Minibinder variants against an Fe2+/Zn2+ uptake regulation protein

The target is an Fe2+/Zn2+ uptake regulation protein from Thermoanaerobacteraceae, or possibly one domain of it.

Target sequence: MQKEEALKKLKAHNYKLTPQRELILDIMLSNQGYLSVKDVYEKVREVFPQVSIDTVYRTLSLLKNLNILNEAIIGNNIMYVAKKHLHNHTMRCLKCGRVFEMEICPLELLIDQIKDFEVVDHKIEIVGYCKECRSNPN

The starting design is an 88-residue minibinder: MRVRLELPEELRELMEAGEVETTVYFDGEFLAVVNPSSGWVLVDDSIDVSVGDTVKIRAYLVEELKENDSDDDDFELYEAKIIEIDNN

Modelled complex:
């Protein structure tokens, strides 16, 4: 994902680009793998020693909600990684709240039915119950 | 590990409406994110918590977050008990 695309998303949703938010975005876009909140916090404090971990988390959370980052659970830790694509294709468990990313873009199945409309972006969320919650008796 | 919080009703309503973002602390240490729809929190396995422990929740207004990186002095403080732990 290009930084310009991420900045357009922030502006479109009325988020001010603070120096700390910009640094966090740069860290996430330049990194090839997943980072935890603490991983990002340690990098940010090297530049802004006064930063709180709350600020780091809130920035990662808003970037995830804008579909700039993906959130994943790795070894019971929440990890973040920059999206290669801006489209959001998620499944959310209504019981535990875990979010899973769909591997296939559902819009590809429907694109031929969209006529006289320029598709710029889309968001698809499927809600239900994950395997663990579906099999858990109450 | 995952833990489930007994969220205060007024906080749950604000979270479901998308009006606040929340962070969770235990004994001054950052635990994780509260998922607005479930109250489940992912906790680092190194942190020793039990059912019945009380956590602190900082709730920040989303509209204020759009304008700046609000800090410790611009949040509402809530408390919640851990009511379930899942160590899968």
């Amino acid at each position: 994902m290009q930084k310009e695309e991420a900045l357009k998303k922030l502006k479109a949703h009325n988020y001010k680009l603070t120096p700390q938010r910009e640094l966090i975005l740069d860290i996430m876009l330049s990194n090839q793998g997943y980072l935890s909140v603490k991983d990002v916090y340690e990098k940010v404090r090297e530049v802004f020693p006064q930063v709180s971990i709350d600020t780091v988390y809130r920035t990662l959370s808003l970037l995830k909600n804008l579909n700039i980052l993906n959130e994943a659970i790795i070894g019971n830790n929440i990890m973040y990684v920059a999206k290669k694509h801006l489209h959001n294709h998620t499944m959310r468990c209504l019981k535990c709240g875990r979010v899973f990313e769909m591997e296939i873009c559902p819009l590809e199945l429907l694109i031929d039915q969209i006529k006289d409309f320029e598709v710029v972006d889309h968001k698809i969320e499927i809600v239900g119950y994950c395997k663990e919650c579906r099999s858990n008796p109450n | 590990m995952r833990v489930r919080l007994e969220l205060p009703e007024e906080l749950r309503e604000l979270m479901e409406a998308g009006e606040v973002e929340t962070t969770v602390y235990f004994d001054g240490e950052f635990l994780a994110v509260v998922n607005p729809s479930s109250g489940w929190v992912l906790v680092d396995d190194s942190i020793d918590v039990s059912v019945g422990d009380t956590v602190k929740i900082r709730a920040y207004l989303v509209e204020e977050l759009k304008e700046n990186d609000s800090d410790d002095d611009d949040f509402e403080l809530y408390e919640a008990k851990i009511i379930e732990i899942d160590n899968n």

The site on the target includes a helical face bearing Ile53, Asp54, Tyr57 and Arg58, a loop around Tyr15 and Lys16, and the strand residues Ile73 and Ile78. All structures and binding changes here are computed predictions, not measurements. Each mutant is compared with its parent, the best design up to that point.

1. With glycine in place of Val33 and isoleucine in place of Asp71, both in loops, the binder likely ranks above the parent. Val33 lies against target Tyr57, whereas Gly33 hydrogen-bonds to it through the backbone. Ile71 gives up the aspartate's hydrogen bond to target Ser52 and only grazes target Arg58. Nearby, binder Glu67 and Asp72 gain salt bridges to target Lys16 and Arg58 respectively, while binder Asn68 and Ser70 lose backbone hydrogen bonds. Neither substitution can be credited alone, and both are carried forward.

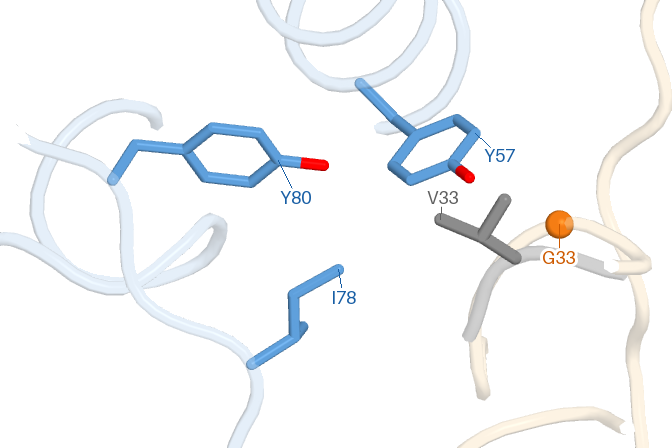
Glycine (orange) in place of binder Val33 (gray), with target Tyr57, Ile78 and Tyr80 in blue. The close-ups each come from a single predicted structure, whose polar contacts are dashed; the text follows the consensus of the predictions, so the two can differ.

2. Due to valine in place of binder Phe30, the predicted interaction is severely undermined. The phenylalanine reaches from the third strand to target Val37, Ile53 and Tyr57, and the mutant cannot be placed reliably on the target. Valine is probably too short to cover this hydrophobic patch, and Phe30 stays.

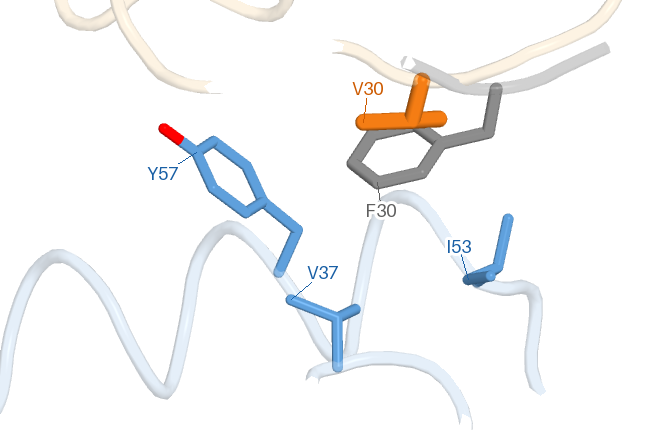
Valine in place of binder Phe30, with target Val37, Ile53 and Tyr57.

3. As for tyrosine in place of Leu42, the binder is expected to bind about as well as before. Either side chain rests on target Ile73 and Ile78 from the fourth strand, suggesting that a ring can supply the same nonpolar surface as leucine. Binder Glu67 loses its salt bridge to target Lys16. The parent is unchanged.

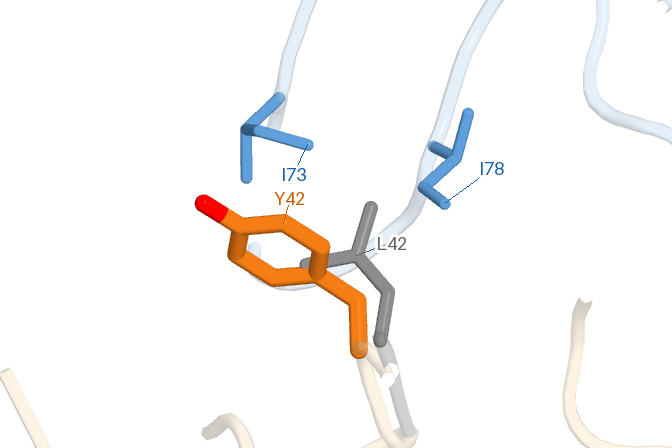
Tyrosine in place of binder Leu42, with target Ile73 and Ile78.

4. Against the parent, a mutant with phenylalanine in place of Lys66 and aspartate in place of Asn68 likely loses heavily on binding. Lys66, in the binder's second helix, lies along target Asn14 and Tyr15 and forms a backbone-to-backbone hydrogen bond with target Lys16. The loop residue Asn68 only brushes target Arg21. No dependable complex emerges, the two effects cannot be separated, and both substitutions are dropped.

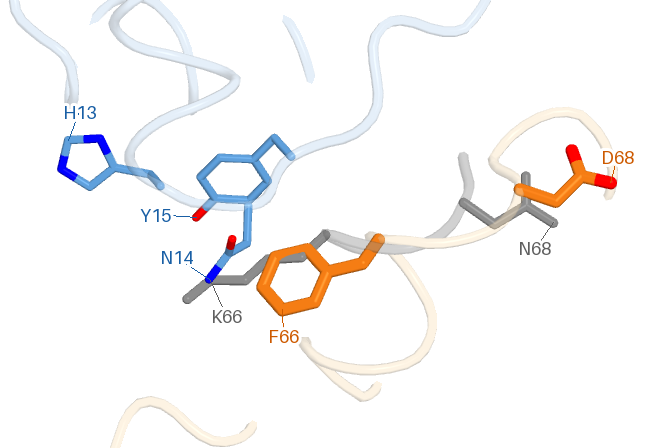
Phenylalanine and aspartate in place of binder Lys66 and Asn68, with target His13, Asn14 and Tyr15.

5. With valine in place of Gly33 and phenylalanine in place of Lys66, the binder likely ranks far below the parent. These positions normally meet target Tyr57 and the loop around target Tyr15, but the mutant's placement is uncertain. Phe66 is shared with mutant 4, which casts suspicion on the ring without clearing the valine. Neither is kept.

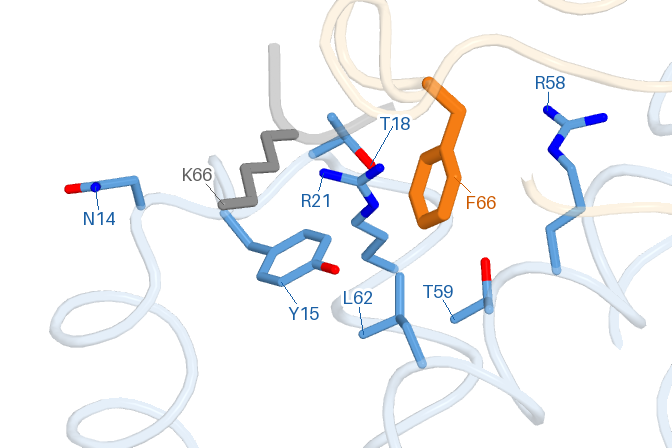
Phenylalanine in place of binder Lys66, overlaid on the earlier design's pose, with target residues including Asn14, Tyr15 and Arg21.

6. Due to leucine in place of binder Asp72, the modelled interaction is greatly weakened. This loop aspartate hydrogen-bonds to target Ser52 and Thr55 and forms a salt bridge with target Arg58. Leucine's side chain can do neither, which may be why no convincing binding mode appears. Asp72 stays.

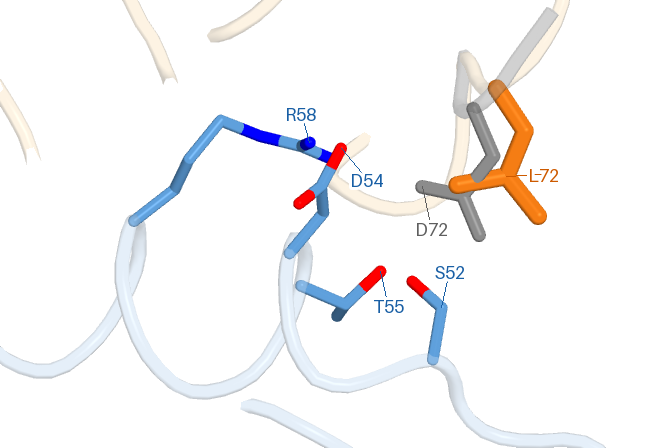
Leucine in place of binder Asp72, with target Ser52, Asp54, Thr55 and Arg58.

7. As for arginine in place of Met1, the binder is predicted to end up binding far worse. Met1, on the first strand, has only glancing contact with target Asn76, and the mutant yields no trustworthy complex. The contacts do not explain so large a loss. Met1 is retained.

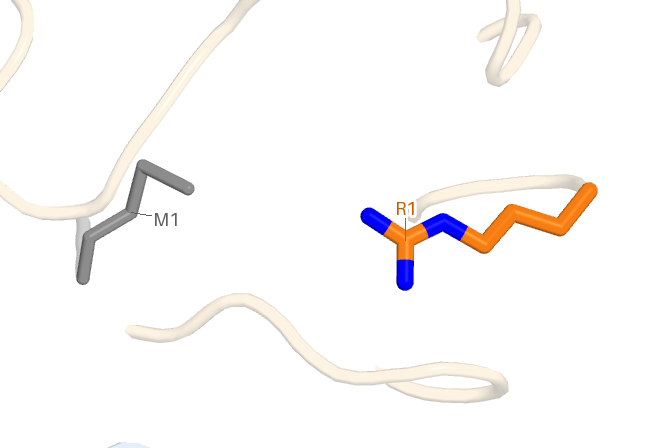
Arginine in place of binder Met1, overlaid on the earlier design's pose, with no target residue near enough to draw.

8. Against the parent, a binder with proline in place of Leu42 and histidine in place of Tyr60 likely loses on binding. Pro42 still meets target Ile73 and Ile78. His60, on the fifth strand, stays against target Arg58 but lacks the tyrosine's hydrogen bond and packing with target Asp54. Histidine's shorter reach or proline's poor fit in a strand could be responsible, and neither is kept.

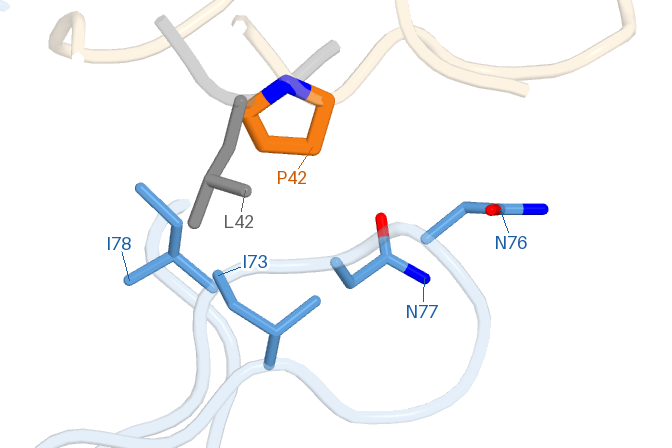
Proline in place of binder Leu42, with target Ile73, Asn76, Asn77 and Ile78.

9. With tyrosine in place of Phe30 and alanine in place of Gly33, the binder likely falls far below the parent. Its position on the target is unresolved. The added hydroxyl may suit the patch around target Val37 and Ile53 poorly, or the added methyl may disturb the backbone hydrogen bond to target Tyr57. The parent stands.

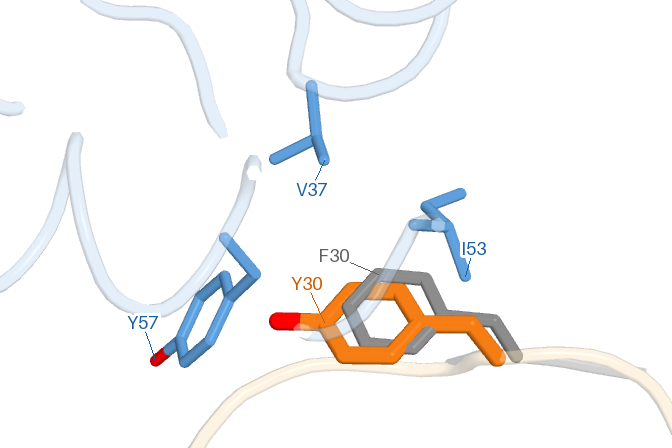
Tyrosine in place of binder Phe30, overlaid on the earlier design's pose, with target Val37, Ile53 and Tyr57.

10. Due to glutamine in place of binder Lys66, the computed interaction is undermined. Glutamine preserves the contacts with target Asn14, Tyr15 and Lys16 and adds a hydrogen bond to the backbone of target His13, so the contacts do not account for the decline. Lysine's charge or length may matter, and it stays.

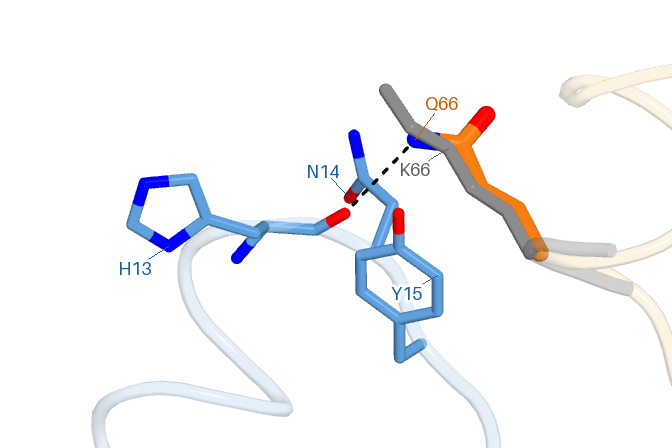
Glutamine in place of binder Lys66, with target His13, Asn14 and Tyr15.

11. As for isoleucine in place of Gly33 and glycine in place of Tyr60, the binder is expected to bind much worse. Isoleucine adds bulk where the backbone meets target Tyr57, and glycine removes the side chain that engages target Asp54 and Arg58. Either could explain the absence of a reliable complex, and both are discarded.

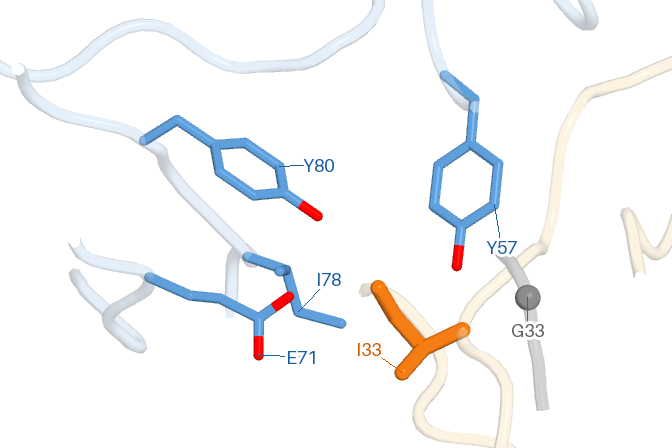
Isoleucine in place of binder Gly33, with target Tyr57, Glu71, Ile78 and Tyr80.

12. Against the parent, a binder with tyrosine in place of Glu21 and glutamine in place of Asp69 likely loses on binding by a wide margin. Glu21, on the second strand, hydrogen-bonds to target Ser61 and Asn65. The loop residue Asp69 hydrogen-bonds to target Thr18 and, through its backbone, to target Arg58. Both replacements are larger and uncharged, but the mutant's placement is too uncertain to show what either does. Neither is kept.

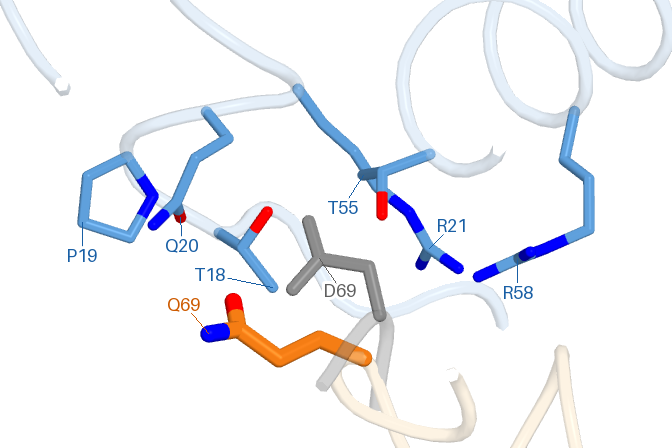
Glutamine in place of binder Asp69, with target residues including Thr18, Arg21, Thr55 and Arg58.

13. With isoleucine in place of Glu21, the binder likely ranks above the parent. Hydrogen bonds to target Ser61 and Asn65 give way to packing against target Tyr57, Arg58 and Ser61, suggesting that this helical face suits a compact nonpolar side chain. Binder Leu42 and Ile71 also settle against target Asn77 and Arg58 respectively, while binder Asp45 loses a hydrogen bond to target Asn76. Ile21 is carried forward.

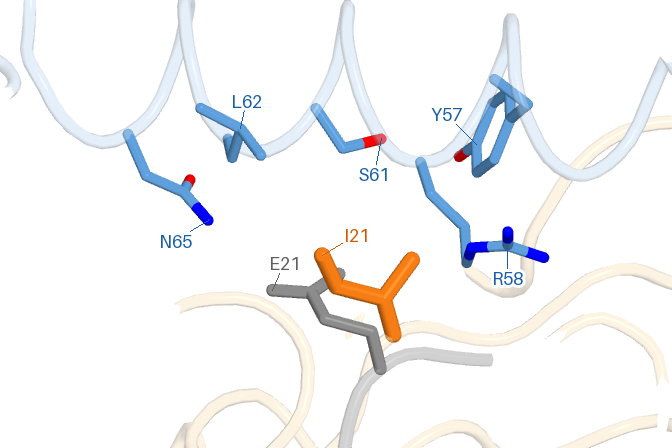
Isoleucine in place of binder Glu21, with target Tyr57, Arg58, Ser61, Leu62 and Asn65.

14. Due to glycine in place of binder Ala32 and tyrosine in place of Leu42, the predicted interaction is reinforced. Position 32, on the third strand, has no lasting target contact before or after. Tyr42 keeps target Ile73 and Ile78 and trades Asn77 for Asn76, while binder Ile21 now reaches target Leu62. Since Tyr42 alone ties in mutant 3, the gain may come from Gly32 or from tyrosine in its new context. This mutant becomes the parent.

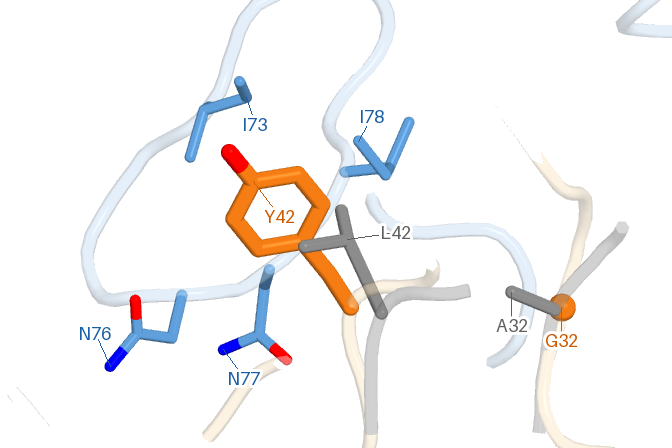
Tyrosine and glycine in place of binder Leu42 and Ala32, with target Ile73, Asn76, Asn77 and Ile78.

15. As for isoleucine in place of Thr23 and asparagine in place of Asp69, the binder is predicted to end up binding far worse. Ile23, on the second strand, still lies against target Asp54 and Tyr57 but has no hydroxyl to bond with Asp54. Asn69 leaves target Thr18 and Thr55 and hydrogen-bonds to target Thr59. Binder Ile21 and Ile71 also lose their packing against target Arg58. Either lost hydrogen bond may contribute, and both substitutions are dropped.

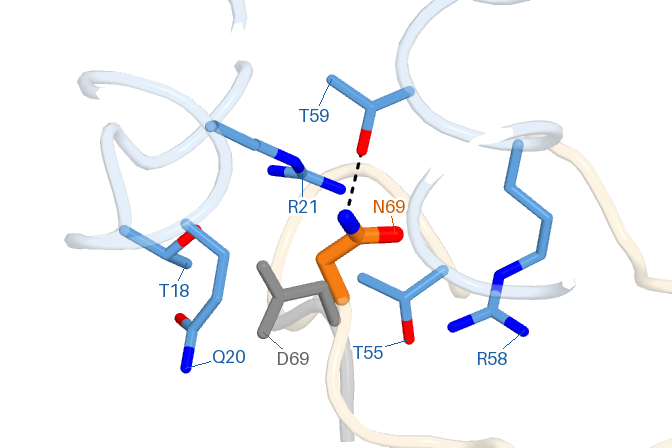
Asparagine in place of binder Asp69, with target residues including Thr18, Thr55, Arg58 and Thr59.

16. Against the parent, a binder with tyrosine in place of Lys66 and tryptophan in place of Asn68 likely loses badly on binding. Tyr66 keeps target Tyr15 and Lys16, leaves Asn14, and gains target Arg21, Leu62 and Leu66. Trp68, like the asparagine, only skims target Arg21. Elsewhere, binder Tyr60 loses its hydrogen bond to target Asp54, and binder Ile21 and Phe30 part from target Tyr57 and Val37 respectively. The added bulk may shift the binder on its site. The parent stands.

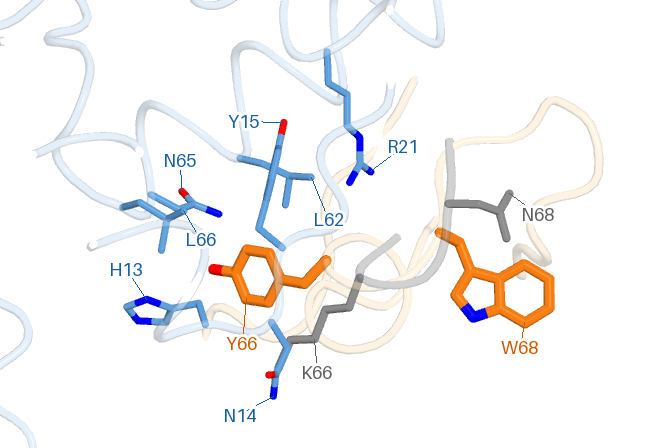
Tyrosine and tryptophan in place of binder Lys66 and Asn68, with target residues including Tyr15, Arg21, Leu62 and Leu66.

The best design overall is mutant 14, which is predicted to bind far better than the start and has a confidently modelled interface. It differs from the start in carrying Ile21, Gly32, Gly33, Tyr42 and Ile71.

Final sequence: MRVRLELPEELRELMEAGEVITTVYFDGEFLGGVNPSSGWVYVDDSIDVSVGDTVKIRAYLVEELKENDSIDDDFELYEAKIIEIDNN

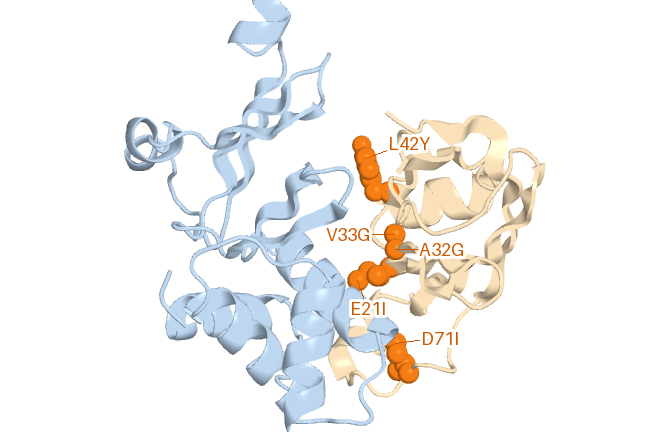
The whole final complex, with the target pale blue, the binder pale orange and the side chains that differ from the start as orange spheres.

The predictions favor a binder that combines nonpolar packing with specific polar partners. For packing, they favor binder Phe30 over target Val37, Ile53 and Tyr57, a compact hydrophobic residue such as Ile21 along the target helix, and tyrosine or leucine at binder position 42 against target Ile73 and Ile78. On the polar side, target Asp54 takes hydrogen bonds from binder Thr23, Tyr25 and Tyr60 and a salt bridge from the binder's own Arg58. Binder Asp72 pairs with target Arg58, binder Asp69 bonds to target Thr18, and binder Lys66 lines the loop around target Tyr15. The glycines at binder positions 32 and 33 and the isoleucine at 71 accompany predicted gains, though none is tested alone.

The predictions argue against shrinking binder Phe30, removing the charge at Asp72 or Lys66, or putting arginine at position 1. Less certainly, because the evidence comes from paired substitutions, they also disfavor a side chain at binder position 33, aromatic rings at 66, and replacement of Thr23, Tyr60 or Asp69.